Side-chain swaps in a minibinder against a Smg homolog

The target is the protein Smg homolog from Pseudomonadota, possibly a single domain of it.

Target sequence: MFDILVYLFENYFEANVYPDEGTLTRELSAAGFDRDEINQAMAWVNGLEKLTQQSYLPSLADSRAQRFYSDAEETKIGTESRGFLLFLETSGILNPVQREWVIDRIMALNEHEVSLEQVKWTVLIVLSSQGQASDFMFIEDLLFGDAEPTMH

Starting minibinder sequence: NFRAGLTPGEREEMRQFLIEFILIKLAQARRSLEDLRRYGRGPDRAEKIAEKERYIRRLERYLARARAQ

Predicted starting complex, target first:
């Protein structure tokens, strides 16, 4: 499942342009990926699209210093990975909405536990799903965050 | 500004994360541009190609800035 998501992200993820699902399935099968894993990966991507079209996740009205993880989340997302997500949030790379999207998508992976690398890739995929204008705002914030705002 | 409180090591980690993000976006955009050039059809093909070319050039400039820091 996860290897397919990385493959799709590297080869096909454009905010505005995807081959149809039948074409993707055929190309992924020809590349040697398993049909059930292809179906799981496509469902995961569709879930991301639905998630990013929603206005809010339930926890966002009260953004405090630290997010509390459920037992299921702590089982799947190790201490190092939770520390990495906290670092991204405190450094301004993730806002609380995006953090909840990332956690939701990690919990939707079919792995029992996820590595730090898998968490990092999930962050990249989620941030990239927000379109080209959002990409530039994100890049500019990181490059020039300590300086005057870029006007355009 | 959250970044103002970061250690030098944390700033470097953020810079590397940003470089990786830009490189992935470039790879995606370059592949999409190639597909548009080879298989693109319809009245707005030329506009879509030009828009993608501008997007790529802007990403390349940001990549150069991220690497120079």
């Amino acid at each position: 499942m996860f290897d397919i998501l990385v493959y799709l992200f590297e080869n096909y993820f454009e905010a505005n342009v995807y081959p149809d699902e039948g074409t993707l399935t055929r190309e992924l099968s020809a590349a040697g990926f398993d049909r059930d894993e292809i179906n799981q990966a496509m469902a995961w991507v569709n879930g991301l699209e639905k998630l990013t079209q929603q206005s809010y996740l339930p926890s966002l009205a009260d953004s405090r210093a630290q997010r509390f993880y459920s037992d299921a989340e702590e089982t799947k997302i190790g201490t190092e990975s939770r520390g990495f997500l906290l670092f991204l949030e405190t450094s301004g790379i993730l806002n609380p909405v995006q953090r909840e999207w990332v956690i939701d998508r990690i919990m939707a992976l079919n792995e029992h536990e996820v590595s730090l690398e898998q968490v990092k890739w999930t962050v990249l995929i989620v941030l990239s799903s927000q379109g080209q204008a959002s990409d530039f705002m994100f890049i500019e914030d990181l490059l020039f965050g300590d300086a005057e705002p870029t006007m355009h | 500004n959250f970044r103002a409180g970061l250690t030098p090591g944390e700033r470097e980690e953020m810079r590397q994360f940003l470089i990786e993000f830009i490189l992935i976006k470039l790879a995606q955009a370059r592949r999409s541009l190639e597909d548009l050039r080879r298989y693109g059809r319809g009245p707005d093909r030329a506009e879509k190609i030009a828009e993608k070319e501008r997007y790529i050039r802007r990403l390349e400039r940001y990549l150069a800035r991220a690497r120079a820091q």

Every complex described here is a predicted structure, and every effect on binding is computed from such models rather than measured.

What happens when E13M puts methionine in the first helix of the starting binder? Predicted binding is reduced. The binder's Glu13 only grazes the target's Phe87, and a hydrophobic side chain might seem a natural partner for that ring, but the variant cannot be placed on the target with confidence. So faint a contact does not explain the loss. The starting design remains the running best.

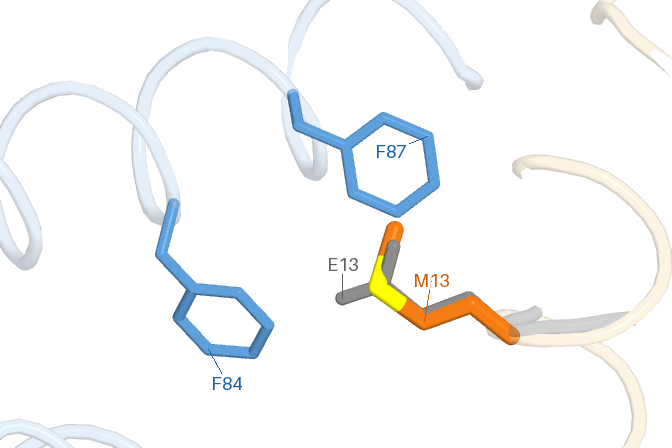
E13M near the target's Phe84 and Phe87, with the variant laid onto the earlier pose, the old side chain in gray, the new one in orange and target residues in blue. The close-ups each come from a single predicted structure, whose polar contacts are dashed; some don't hold up in repeat predictions, and the text doesn't count them.

How does the design respond to R65F, in the binder's second helix? This swap is predicted to be deleterious. Arg65 rests against the target's Phe144, and with phenylalanine in its place the complex has no reliable model. Arginine can lay its long chain against a ring while keeping its charged tip in water, which may suit this site better than a second ring does. Arg65 stays.

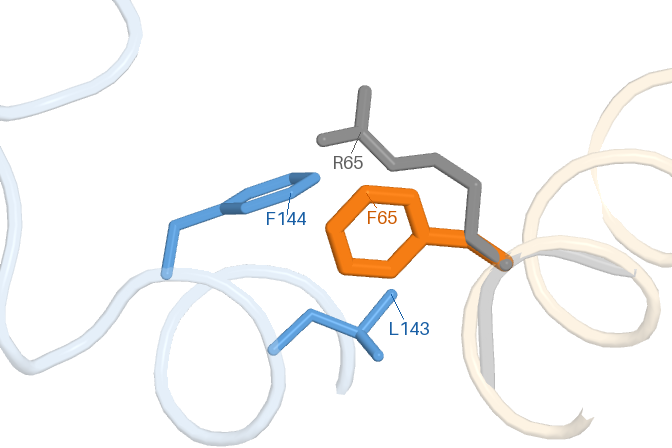
R65F beside the target's Leu143 and Phe144, with the variant overlaid on the earlier pose.

What is the effect of F2A, in the loop at the binder's N-terminus? The variant is a better predicted binder. Phe2 has no consistent partner on the target, and Ala2 just brushes the target's Thr90. Elsewhere, the binder's Phe21, Ile24 and Lys25 lose touch with the target's Leu124, Trp121 and Ser128, respectively. The contacts do not account for the gain, though they suggest that the ring at position 2 contributes little. F2A enters the running best.

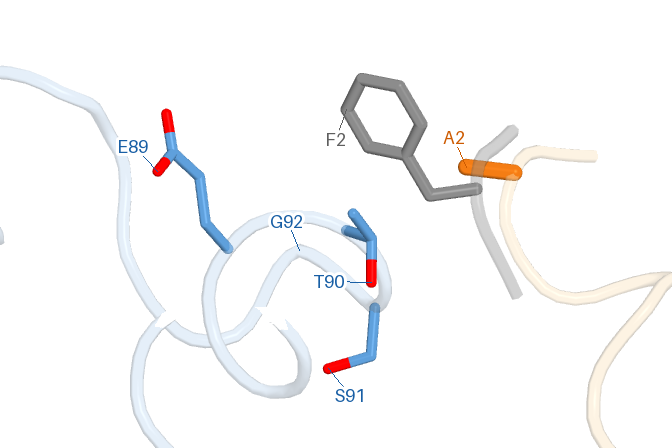
F2A next to the target's Glu89, Thr90, Ser91 and Gly92.

What comes of I24F, in the first helix? Predicted binding is greatly improved. Ile24 lies against the target's Phe9 and Leu124, whereas Phe24 leaves Phe9 and spreads over Leu124, Ile125 and Ser128. The binder's Phe21 and Lys25 recover their contacts with Leu124 and Ser128, and its Phe17 reaches the target's Phe84. Meanwhile Arg3 gives up its packing against the target's Asp141 and Leu142, and Phe21 moves off the target's Asp135. A broad ring probably covers this largely hydrophobic stretch of target helix more fully than isoleucine can. The swap is carried forward with F2A.

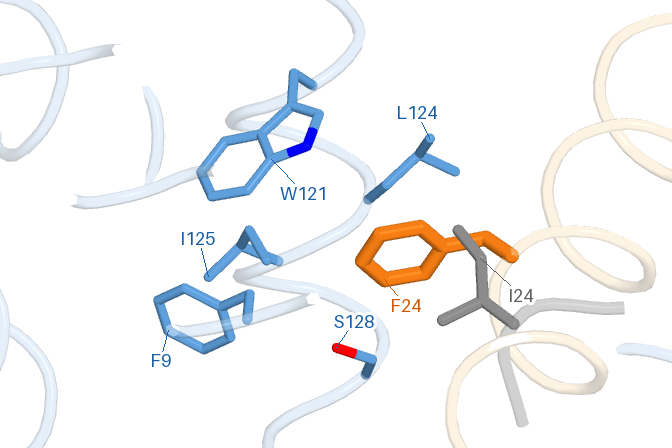
I24F among the target's Phe9, Trp121, Leu124, Ile125 and Ser128.

What does F21Y do, one turn earlier in the same helix? It is predicted to be severely damaging. The binder's Phe21 nestles among the target's Leu124, Leu127, Ser128, Phe138 and Ile139, and the tyrosine variant yields no trustworthy binding pose. The only addition is a hydroxyl, but in a snug and mostly nonpolar site that group may find neither room nor a hydrogen-bond partner. Phe21 is retained.

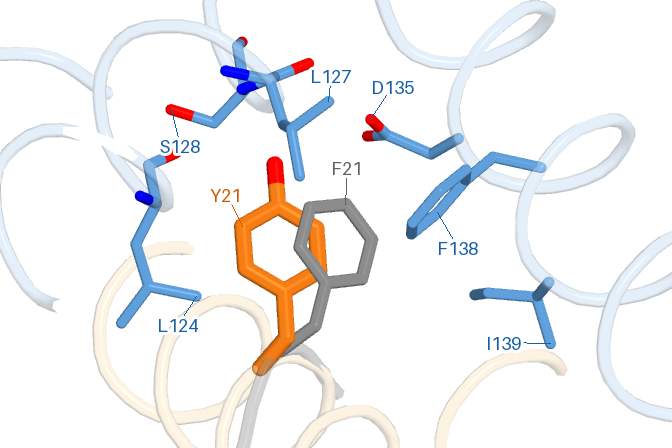
F21Y, laid onto the earlier pose, with the target's Leu124, Leu127, Ser128, Asp135, Phe138 and Ile139.

How does the binder fare with M14A, also in the first helix? It becomes a much poorer predicted binder. Met14 leans on the target's Leu142, while Ala14 makes only glancing contact with the target's Phe87, Ser91 and Ile93. The binder shifts position, and its Arg3 loses hydrogen bonds to the backbone of the target's Ser91 and Asp141, along with its salt bridge to Asp141. The long methionine side chain seems to act as a hydrophobic support that also keeps the N-terminal loop in place. The running best keeps Met14.

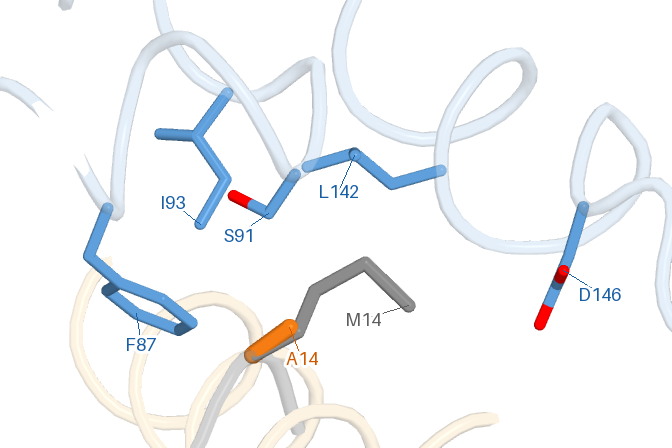
M14A with the target's Phe87, Ser91, Ile93, Leu142 and Asp146.

And what of N1H, at the very tip of the binder? Predicted binding is essentially unchanged. Asn1 skims the target's Gly145 and Asp146, and His1 skims Asp146 alone. Chain ends are often mobile, and neither side chain appears to get any real hold. The swap is not adopted.

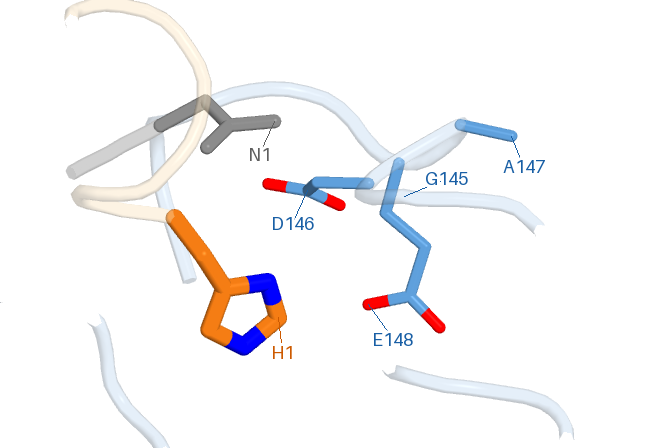
N1H near the target's Gly145, Asp146, Ala147 and Glu148.

What follows from Y62M, in the second helix? Predicted binding is reduced. Tyr62 sits against the target's Phe136, Ile139, Glu140 and Leu143 and hydrogen bonds to Glu140. Met62 keeps most of that packing but loses Leu143 and the hydrogen bond. Other binder residues adjust: Arg15 picks up the target's Leu143, Leu18 trades Ile139 for Phe138, Lys25 no longer presses on Asp135, and Arg3 loses its salt bridge with Asp141. Tyrosine probably suits this mixed surface because it offers a ring to the hydrophobic residues and a hydroxyl to the glutamate. It stays in the running best.

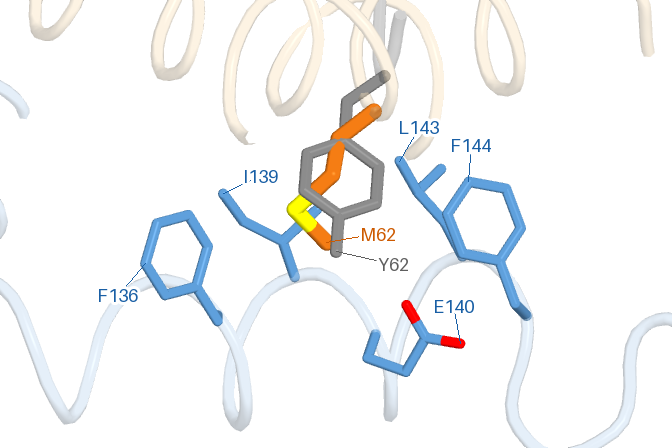
Y62M against the target's Phe136, Ile139, Glu140, Leu143 and Phe144.

What is the result of R3W, in the N-terminal loop? The swap is predicted to be strongly deleterious. Arg3 donates hydrogen bonds to the backbone of the target's Ser91, Gly92 and Asp141 and forms a salt bridge with Asp141. Trp3 simply lies against Asp141 and Leu142. The binder's rings also rearrange on the target, with Phe17 exchanging Leu88 for Phe138, Phe24 exchanging Ile125 for Trp121, and Phe21 reaching Asp135. Backbone carbonyls and a carboxylate are well matched to arginine's charged, donor-rich tip, and added bulk apparently cannot replace it. Arg3 is kept.

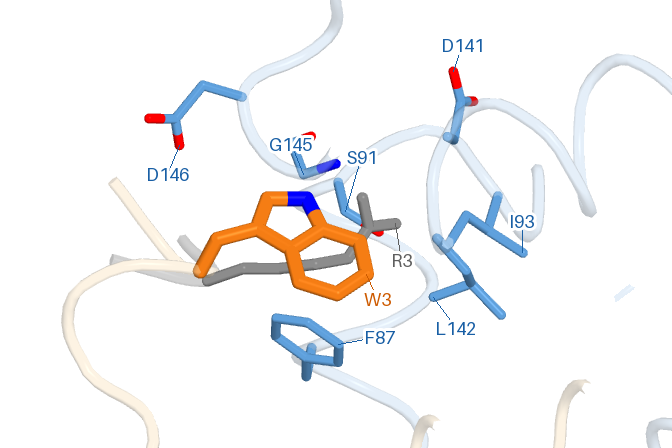
R3W, with the old binder laid onto the new pose, beside the target's Phe87, Ser91, Ile93, Asp141, Leu142, Gly145 and Asp146.

Where does Q28L, farther along the first helix, leave the design? This step is predicted to be beneficial. Gln28 hydrogen bonds to the backbone of the target's Phe9, and Leu28 instead settles against the target's Glu14. A hydrogen bond near solvent can be worth little, since water offers the same thing. Leucine may gain more by covering the nonpolar part of the glutamate side chain, and it also favors helix. Q28L joins F2A and I24F in the running best.

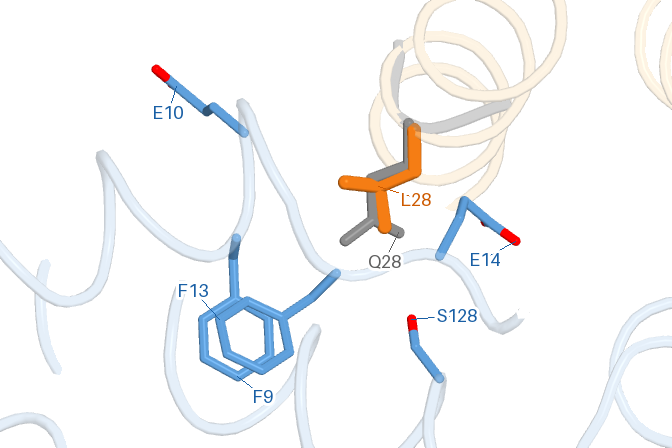
Q28L with the target's Phe9, Glu10, Phe13, Glu14 and Ser128.

What does Y62M do now that Leu28 is present? Predicted binding is sharply reduced. Tyr62 still packs with the target's Phe136, Ile139, Glu140 and Leu143 and bonds to Glu140, but this time the methionine variant gives no dependable pose. It is unclear why the penalty is larger, though both results point to the value of the ring and its hydroxyl. Tyr62 remains.

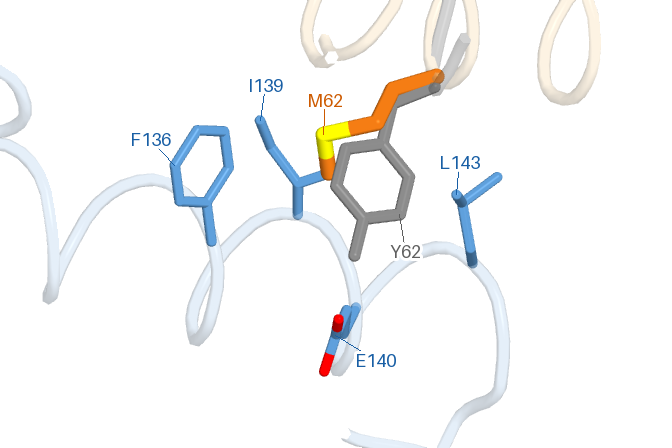
Y62M overlaid on the earlier pose, with the target's Phe136, Ile139, Glu140 and Leu143.

How does A27R, in the first helix, affect the design? It is predicted to be neutral. The binder's Ala27 makes no lasting contact, while Arg27 reaches out to form a salt bridge with the target's Glu10. Such a pair, if exposed, may barely repay the cost of displacing water and ordering a long side chain. A new contact need not mean a better design, and the running best keeps alanine.

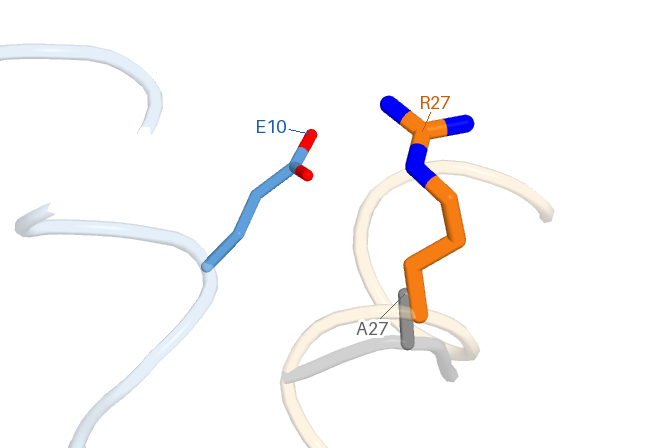
A27R and the target's Glu10.

What happens when R3W is made in the Leu28 design? The variant is a far poorer predicted binder. Arg3's hydrogen bonds to the backbone of the target's Ser91, Gly92 and Asp141 disappear, as does its salt bridge, and Trp3 rests on the target's Leu142 and Leu143. The binder's Ser32 also parts from the target's Glu14. Tryptophan finds a somewhat different perch than before, so the loss of the polar network, common to both cases, is the likelier cause. The running best is unaltered.

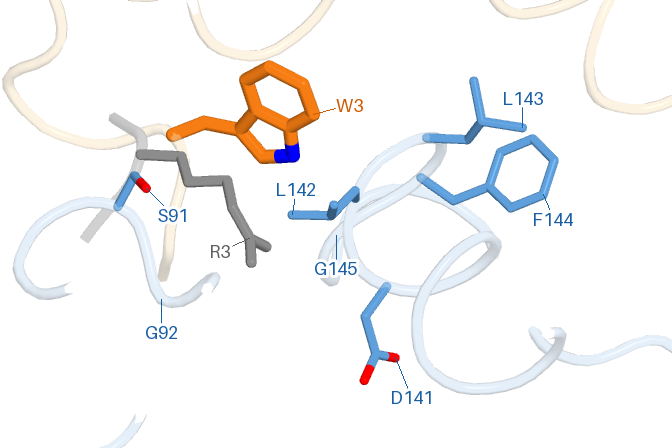
R3W with the target's Ser91, Gly92, Asp141, Leu142, Leu143, Phe144 and Gly145.

What does F24V bring to the first helix? Predicted binding is greatly reduced. Phe24 covers the target's Leu124 and Ile125, but Val24 touches the target's Phe9 instead. The binder's Phe17 gains the target's Phe138, and its Ser32 loses the target's Glu14. Valine and isoleucine are both smaller, branched near the backbone and less helix-friendly, and both contact Phe9 while missing Ile125. That pattern suggests the site rewards the reach and breadth of the ring. Phe24 is retained.

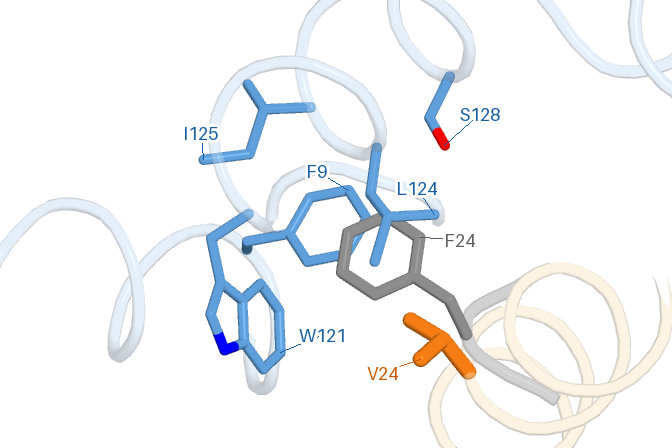
F24V among the target's Phe9, Trp121, Leu124, Ile125 and Ser128.

How does A66K, late in the second helix, turn out? It is predicted to be highly damaging. Ala66 is only lightly in touch with the target's Leu143, yet the lysine variant has no convincing placement on the target. A long, charged side chain may crowd this hydrophobic spot, although the sparse contact cannot confirm that. Ala66 stays.

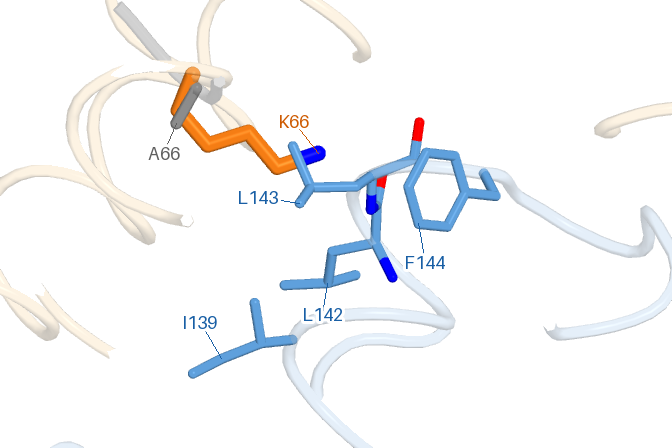
A66K, laid onto the earlier pose, near the target's Ile139, Leu142, Leu143 and Phe144.

What is the consequence of F21L, in the first helix? The variant is a much poorer predicted binder. Phe21 fits among the target's Leu124, Leu127, Phe138 and Ile139, and with leucine there the pose becomes too uncertain to interpret. Leucine is hydrophobic but smaller and not flat. Taken with the tyrosine result, this suggests a site that is particular about size and shape, and Phe21 is kept.

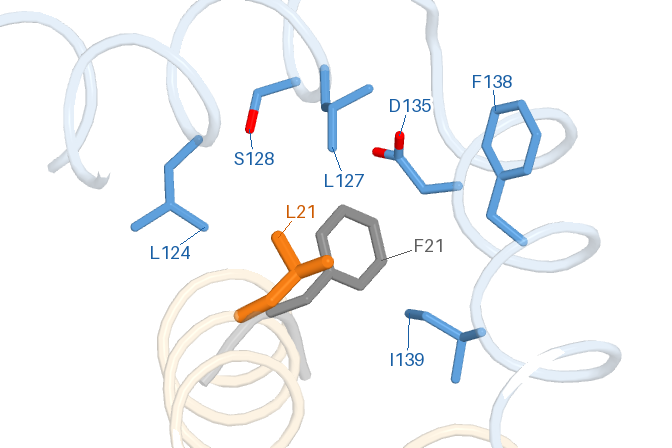
F21L, overlaid on the earlier pose, with the target's Leu124, Leu127, Ser128, Asp135, Phe138 and Ile139.

The best design overall carries F2A, I24F and Q28L. Its predicted binding is much improved over the start, and its interface is modelled with confidence.

Final sequence: NARAGLTPGEREEMRQFLIEFILFKLALARRSLEDLRRYGRGPDRAEKIAEKERYIRRLERYLARARAQ

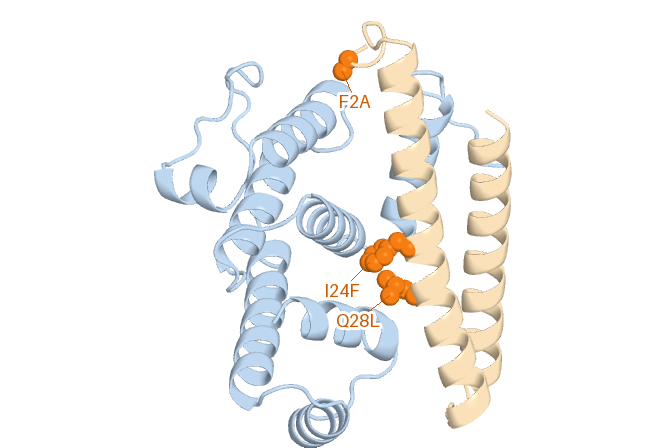
The whole final complex, with the target in pale blue, the binder in pale orange and the side chains that differ from the start as orange spheres.

For this target, the predictions favor a hydrophobic face on the binder's first helix. Phenylalanine is preferred at position 21, among the target's Leu124, Leu127, Phe138 and Ile139, and at position 24, over Leu124 and Ile125. Met14 supplies a long nonpolar side chain for the target's Ile93 and Leu142, and leucine at position 28 suits the flank of the target's Glu14. The binder's Phe17, Leu18 and Ile22 complete this face, though they are untested.

Around that core, the models favor specific polar partners: Arg3 for the target's Asp141 and nearby backbone, and Tyr62 for Glu140 and its hydrophobic neighbors. The binder's Glu20, Lys25, Lys52 and Arg58, also untested, pair with the target's Lys120, Asp135, Glu14 and Glu140, respectively. Alanine does well at positions 2 and 66, while the swaps at 1 and 27 make little difference. The predictions argue against shrinking the side chains at 14, 21 or 24, adding a hydroxyl at 21, putting lysine at 66, or trading Arg3, Glu13, Tyr62 or Arg65 for the more hydrophobic residues tried there.